Side-chain preferences of a minibinder against FliT

A lone tryptophan, flanked by acidic and nonpolar side chains, marks the helical site considered here on the flagellar assembly protein FliT from Alcaligenaceae. All structures and binding outcomes described are computed predictions, and none comes from an experiment.

The target sequence is: MSDTSNPIVDQYQIIASITRHMLELAQTARWEDVFEQSEHYQLAVEKLKNMEDLSVTEKQARRQLLTQILEDDAQIRHLATPELGRLGALLGNMKRQQTVLQAYYSPSVHP

The 80-residue starting minibinder is: NPPKSPLQLGIDNVVAQLTTIIKFLIKDLKIVIFLLEELLKDEDLAKKMRADTKQNHKDTKQELKDVKAYKEYIKRLAAN

Computed backbone of the complex, before any changes:
């Protein structure tokens, strides 16, 4: 009897751990840390691209891990949407304020 | 050296935060497309999700272009 791990399934487990960590960071709005962790995510996925195809039994384990990874990733992206909206609105307000200040304070403007 | 105005510092910060999130989304959506292609071998549902993700990736790349254009506009204002 042997308890033999599958390298491709092990790689999907690594990727799932990374996306779970990124989800935890996104849930606390630590987007710079999410971006930093995304480098590890990308590298782990690149390693996966160089691996061989799986047997039918191993495809079931991969499918479960892929589903978890994609679900966690979708939740990360869902959390990003309201933050983009907030930042976009804030930037719009600042643009209007800067336009007013530039029109008022410009040394080169003549009517 | 005179300090940047609070408004200018605020704009720089918001542009930086927007850029970070958008760059993350562009990279992330390419990864998701690949993972969905791996899943496509098994299910028709994955085909729809992949198409939606490809469209989101295209839209996000356009958003980055718009943010970069605004960043360049702000740099020109600060130079004057």
């Amino acid at each position: 009897m042997s308890d033999t791990s599958n390298p491709i399934v092990d790689q999907y487990q690594i990727i799932a751990s990374i996306t779970r960590h990124m989800l935890e960071l996104a849930q606390t709005a630590r987007w710079e840390d999410v971006f930093e962790q995304s480098e590890h995510y990308q590298l782990a996925v690149e390693k996966l691209k160089n691996m061989e195809d799986l047997s039918v039994t191993e495809k079931q384990a991969r499918r479960q891990l892929l589903t978890q990874i994609l679900e966690d990733d979708a939740q990360i992206r869902h959390l990003a949407t309201p933050e983009l909206g907030r930042l976009g609105a804030l930037l719009g307000n600042m643009k209007r304020q800067q336009t007013v200040l530039q029109a008022y304070y410009s040394p080169s403007v003549h009517p | 050296n005179p300090p940047k105005s609070p408004l200018q510092l605020g704009i720089d910060n918001v542009v930086a935060q927007l850029t970070t999130i958008i760059k993350f989304l562009i990279k992330d959506l390419k990864i998701v497309i690949f993972l969905l292609e791996e899943l496509l071998k098994d299910e028709d549902l994955a085909k729809k999700m992949r198409a939606d993700t490809k469209q989101n990736h295209k839209d996000t790349k356009q958003e980055l272009k718009d943010v970069k254009a605004y960043k360049e506009y702000i740099k020109r204002l600060a130079a004057n």

The binder's first helix makes most of the starting interface. Its early turns lie against target L87 to Q98, its middle meets target W31, F35 and R77, and its end reaches target V45, L66 and L70. A loop then leads into the second helix. Each candidate is made from, and compared with, the best design so far, called the reference.

The first candidate, K to R at position 27, is predicted to be advantageous. In the middle of the first helix, lysine rests against target S38 and Q42 and forms a salt bridge with E39. Arginine gives up the bridge but touches all of these residues and F35, donating hydrogen bonds to S38 and the F35 backbone. Its broad guanidinium group may fit this surface better. The mutation is carried forward.

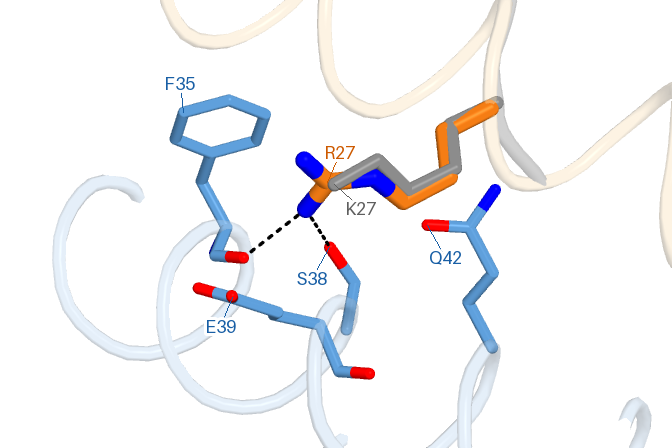
K to R at position 27, with the old side chain in gray, the new one in orange, and target F35, S38, E39 and Q42 in blue. Dashes in these pictures mark polar contacts in a single prediction; the text follows the consensus of the predictions, so the two can differ.

Combining I to T at position 11, L to A at position 18 and D to K at position 28 is also predicted to be advantageous. T11 only grazes target M94, K95 and Q98, where isoleucine was packed, and A18 keeps target L87 while releasing L84 and L91. K28 forms a salt bridge with target D73, whereas aspartate sat near that like charge and paired with R77. This comparison cannot apportion credit among the three first-helix mutations, and all enter the reference.

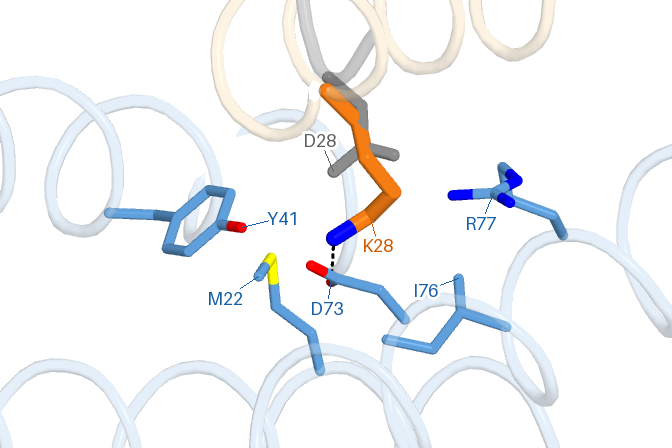
D to K at position 28, with target M22, Y41, D73, I76 and R77.

Changing L to T at position 7 is predicted to be tolerated, with no gain. Near the start of the first helix, leucine lies against target M94, Q97 and Q98, while the shorter threonine finds no lasting partner. This peripheral packing therefore seems dispensable. The reference keeps L7.

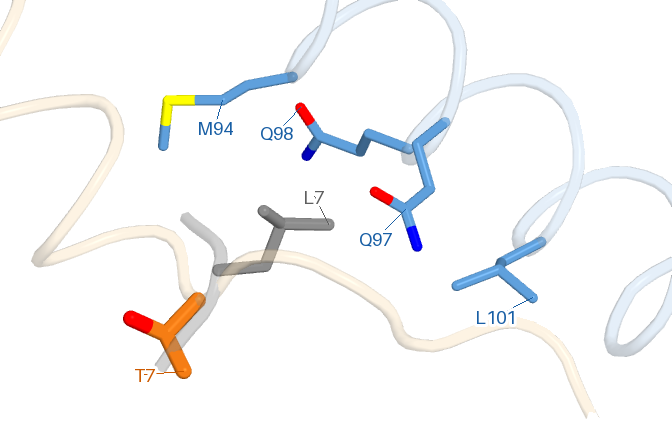
L to T at position 7, with target M94, Q97, Q98 and L101.

For K to M at position 23, the prediction is neutral. Both side chains lean on target F35 from the first helix, suggesting that lysine's hydrocarbon stem serves as well as methionine against the ring. Binder L77 gains contact with target K95, but the reference is unchanged.

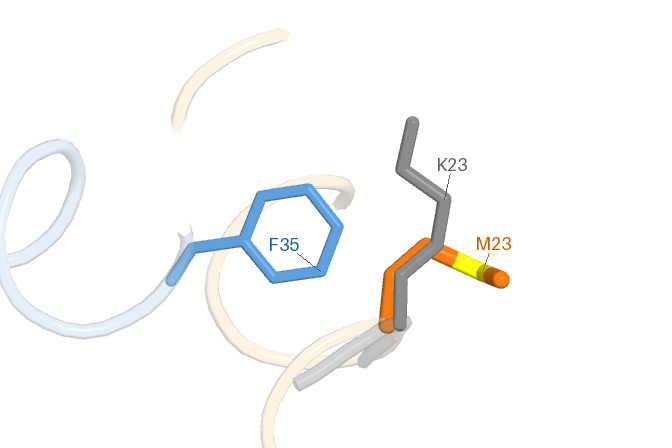
K to M at position 23, beside target F35.

The mutation T to H at position 20 is predicted to be damaging. On the first helix, threonine hydrogen bonds to target E32 and fits against both E32 and F35, whereas histidine retains only F35. Nearby packing also changes: binder I21 leaves target W31, and binder K23 and R27 leave F35. The larger ring probably cannot reproduce the close fit of a small hydroxyl-bearing side chain, and T20 stays.

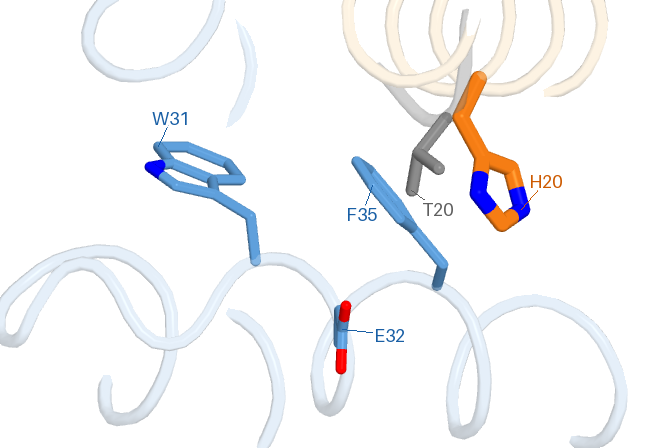
T to H at position 20, with target W31, E32 and F35.

In the loop, E to Q at position 43 is predicted to be severely damaging. Glutamate forms a salt bridge with target K59 in the reference, while glutamine, similar in size but uncharged, holds no steady contact. The negative charge appears to matter beside this basic stretch of the target, which also includes R62 and R63. E43 is retained.

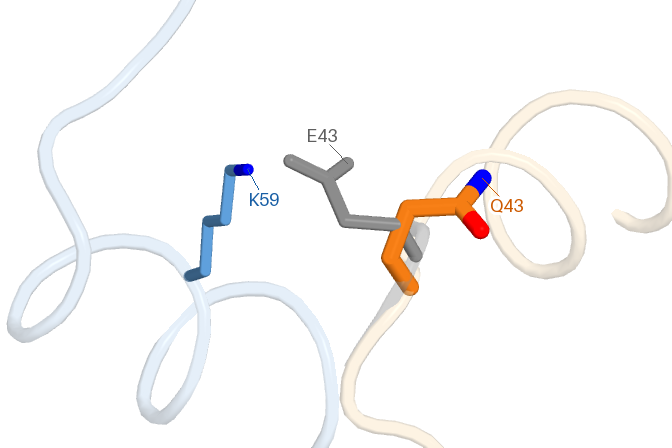
E to Q at position 43, with target K59.

A candidate carrying R to I at position 27 is predicted to be tolerated, ranking level with the reference. Isoleucine still touches target S38 and Q42 but makes none of arginine's side-chain hydrogen bonds, and binder D44 gains a salt bridge with target K59. Those hydrogen bonds thus seem not to be essential, although arginine remains in the reference.

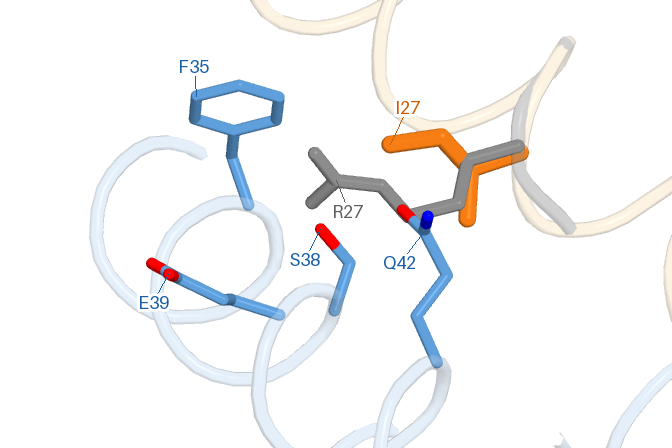
R to I at position 27, with target F35, S38, E39 and Q42.

The reversal K to D at position 28 is predicted to be advantageous. Lysine's salt bridge with target D73 and its packing against I76 and R77 give way to a salt bridge with R77, despite the nearby negative charge of D73. Binder F24, L25 and L35 also gain contact with target M22, R77 and Y41, respectively. Pairing with the arginine may seat the helix better, and the earlier triple mutation apparently succeeded in spite of its lysine. The reference now has D28 alongside T11, A18 and R27.

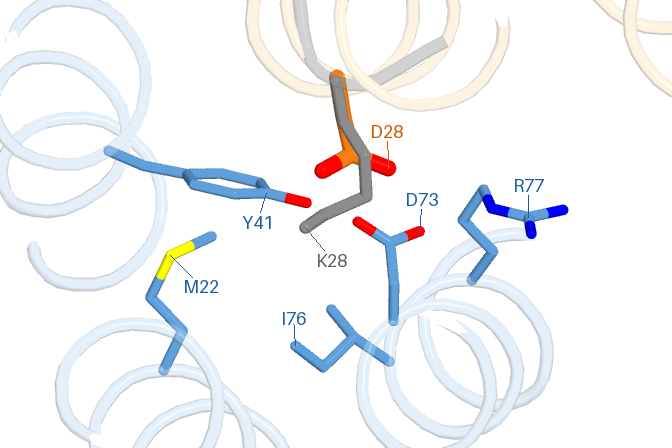
K to D at position 28, with target M22, Y41, D73, I76 and R77.

Together, A to L at position 18, F to N at position 24 and L to D at position 77 are predicted to be severely damaging. F24 nestles among target M22, V34, F35, S38 and I76, of which asparagine reaches only F35. On the second helix, aspartate loses leucine's hold on target L91, G92 and K95, while L18 scarcely reaches target L87. The binder shifts, and the hydrogen bonds from its Q8 and T20 disappear. Placing polar groups on largely nonpolar patches is a plausible cause, though no single mutation is isolated, and none is kept.

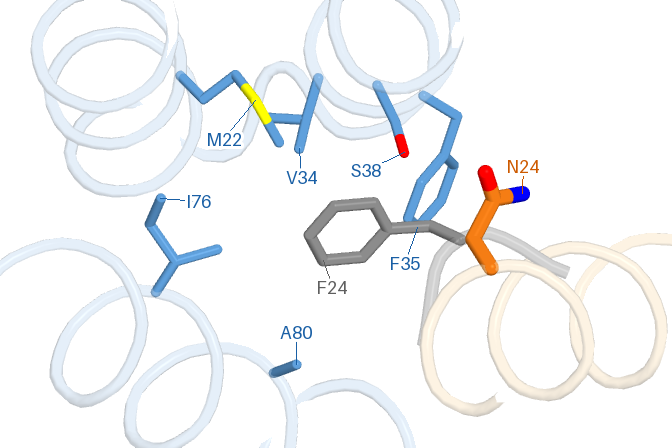
F to N at position 24, with target M22, V34, F35, S38, I76 and A80.

The set of A to F at position 18, L to E at position 45 and M to Y at position 49 is likewise predicted to be strongly damaging. F18 touches target L84 as well as L87. E45 in the loop and Y49 in the second helix both stay against target R63, which gains a salt bridge with E45 and loses one with binder D42. These modest changes do not explain so large a decline. The set is discarded.

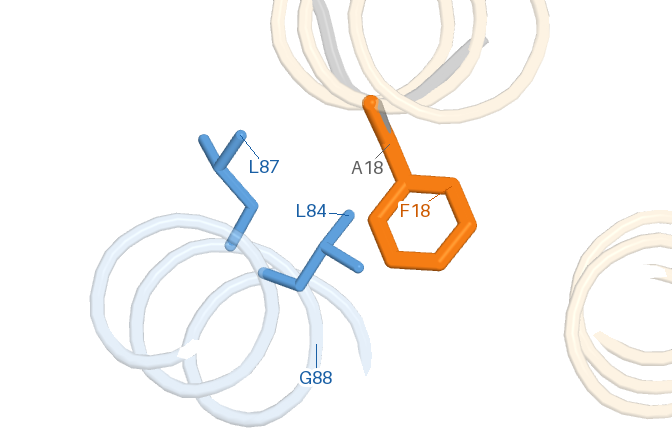
A to F at position 18, with target L84, L87 and G88.

Mutating R to F at position 27 is predicted to be damaging. The ring lies against target F35 and Q42 but loses S38, E39 and arginine's hydrogen bonds. Since isoleucine is tolerated without those bonds, albeit in an earlier reference, the fault may lie in the shape of a rigid ring that misses S38. R27 stays.

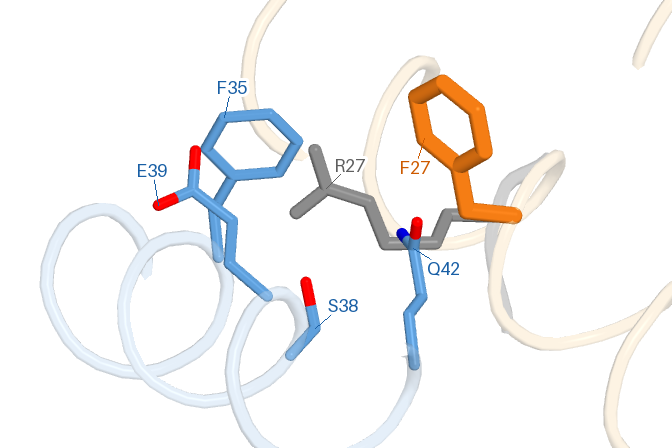
R to F at position 27, with target F35, S38, E39 and Q42.

Little change is predicted from L to A at position 9, a tolerated mutation. Neither side chain engages the target steadily from this point on the first helix, which probably explains the indifference. Binder E38 gains a salt bridge and a backbone hydrogen bond with target R62, yet the reference stands.

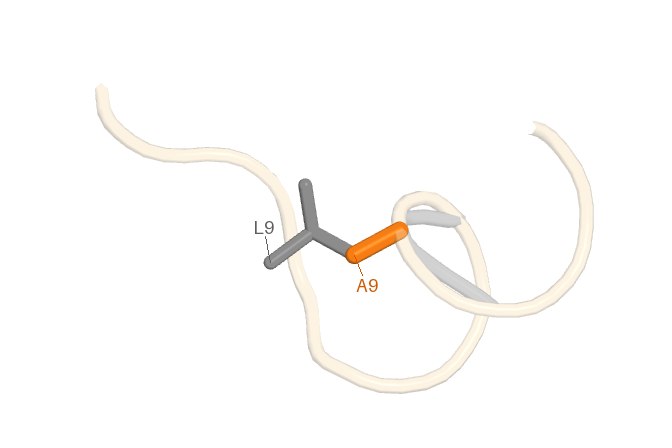
L to A at position 9, with no target residue close enough to be drawn.

At the binder's C terminus, N to T at position 80 is predicted to be neutral. Asparagine only brushes target K95, while the threonine residue makes a backbone hydrogen bond to it. A bond at a presumably mobile chain end may be worth little, and the mutation is not adopted.

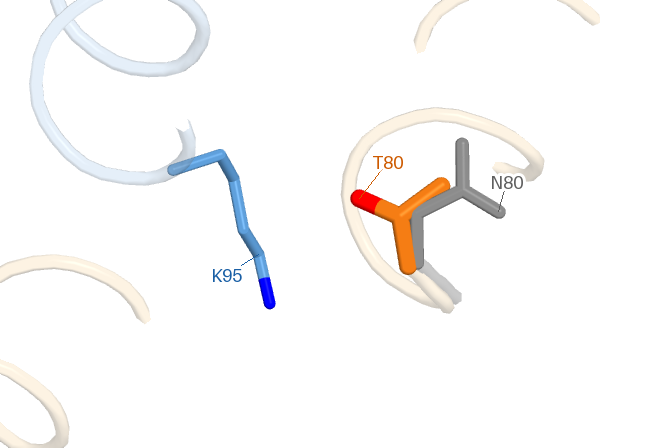
N to T at position 80, with target K95.

The candidate with A to Y at position 78 is predicted to be tolerated, without benefit. Late in the second helix, alanine's backbone hydrogen bond to target K95 is replaced by tyrosine packing against L91 and K95. Binder I74 and L77 meanwhile lose target L91 and G92, respectively, so the ring may simply redistribute packing. The reference keeps A78.

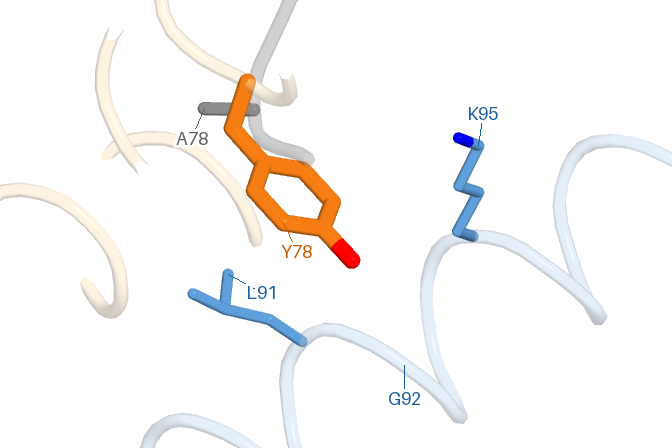
A to Y at position 78, with target L91, G92 and K95.

On its own, A to L at position 18 is predicted to be tolerated and leaves the reference in place. Leucine extends alanine's contact with target L87 to L84, G88 and L91, while binder I22 loses L84. The extra bulk brings no net gain. By inference, position 11 is the likelier source of the benefit when positions 11, 18 and 28 change together, and positions 24 or 77 the likelier source of harm when they change alongside L18.

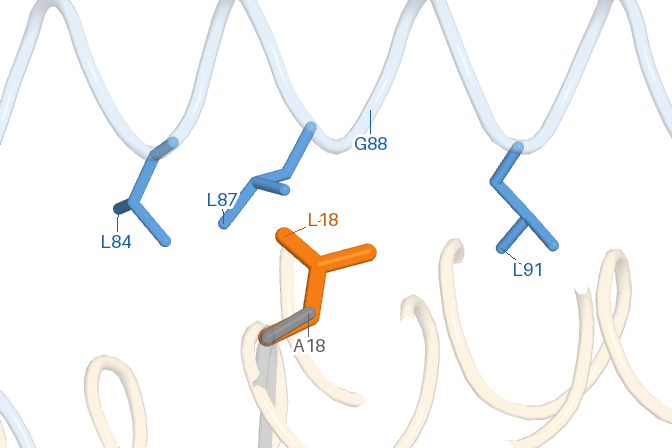
A to L at position 18, with target L84, L87, G88 and L91.

A neutral outcome is predicted for Q to V at position 17. Both side chains rest on target L87 from the first helix, suggesting that this contact has no need of the amide. Binder E38 gains a backbone hydrogen bond to target R62, while binder L77 loses target G92 and K95. Q17 is retained.

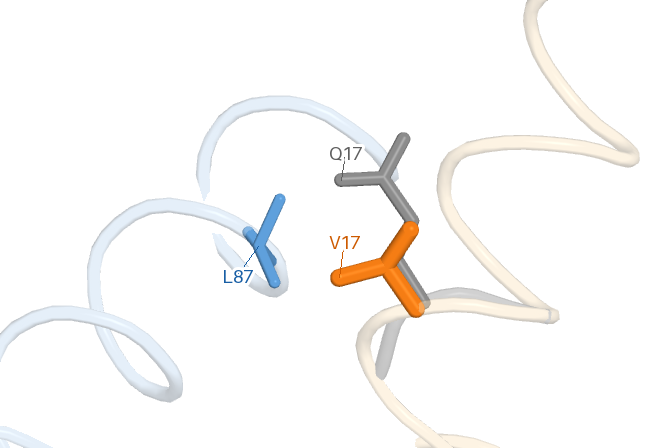
Q to V at position 17, with target L87.

The best design overall carries I to T at position 11, L to A at position 18 and K to R at position 27. It ranks far above the start in the predictions, and its interface is modelled with confidence.

Its sequence is: NPPKSPLQLGTDNVVAQATTIIKFLIRDLKIVIFLLEELLKDEDLAKKMRADTKQNHKDTKQELKDVKAYKEYIKRLAAN

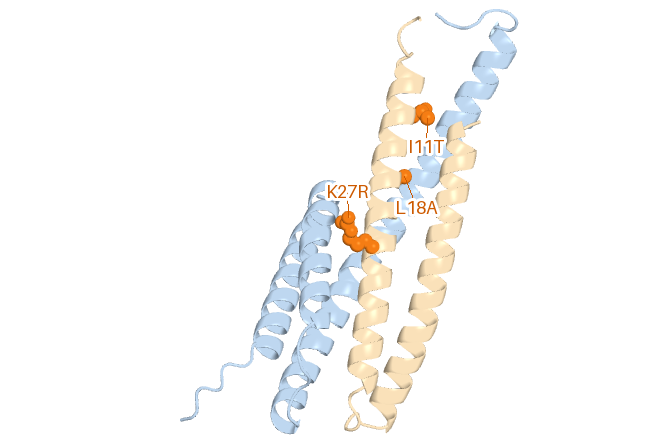
The whole final complex, with the target in pale blue, the binder in pale orange and the side chains that differ from the start as orange spheres.

Against FliT, the predictions favor a long helix with a nonpolar face and a few well-placed polar groups. Binder F24 occupies the central patch around target M22, V34 and I76, accompanied in the model by binder V14, I21, L25, I31, F34 and L35, with I74 and L77 contributing from the second helix. Single mutations support threonine at position 20 beside target E32, aspartate at position 28 opposite target R77, and a negative charge at position 43 near the target's basic stretch, although E43 has no steady contact in the final model. Position 27 suits arginine and accepts isoleucine, and indirect evidence favors threonine over isoleucine at position 11.

Binder positions 7, 9, 17, 18, 23, 78 and 80 accept the single mutations tried, and added contact there brings no predicted reward. The predictions disfavor histidine at position 20, phenylalanine at 27, lysine at 28 and glutamine at 43. On the evidence of combined mutations only, they also disfavor making positions 24 and 77 polar, and joining aromatic residues at 18 and 49 with glutamate at 45.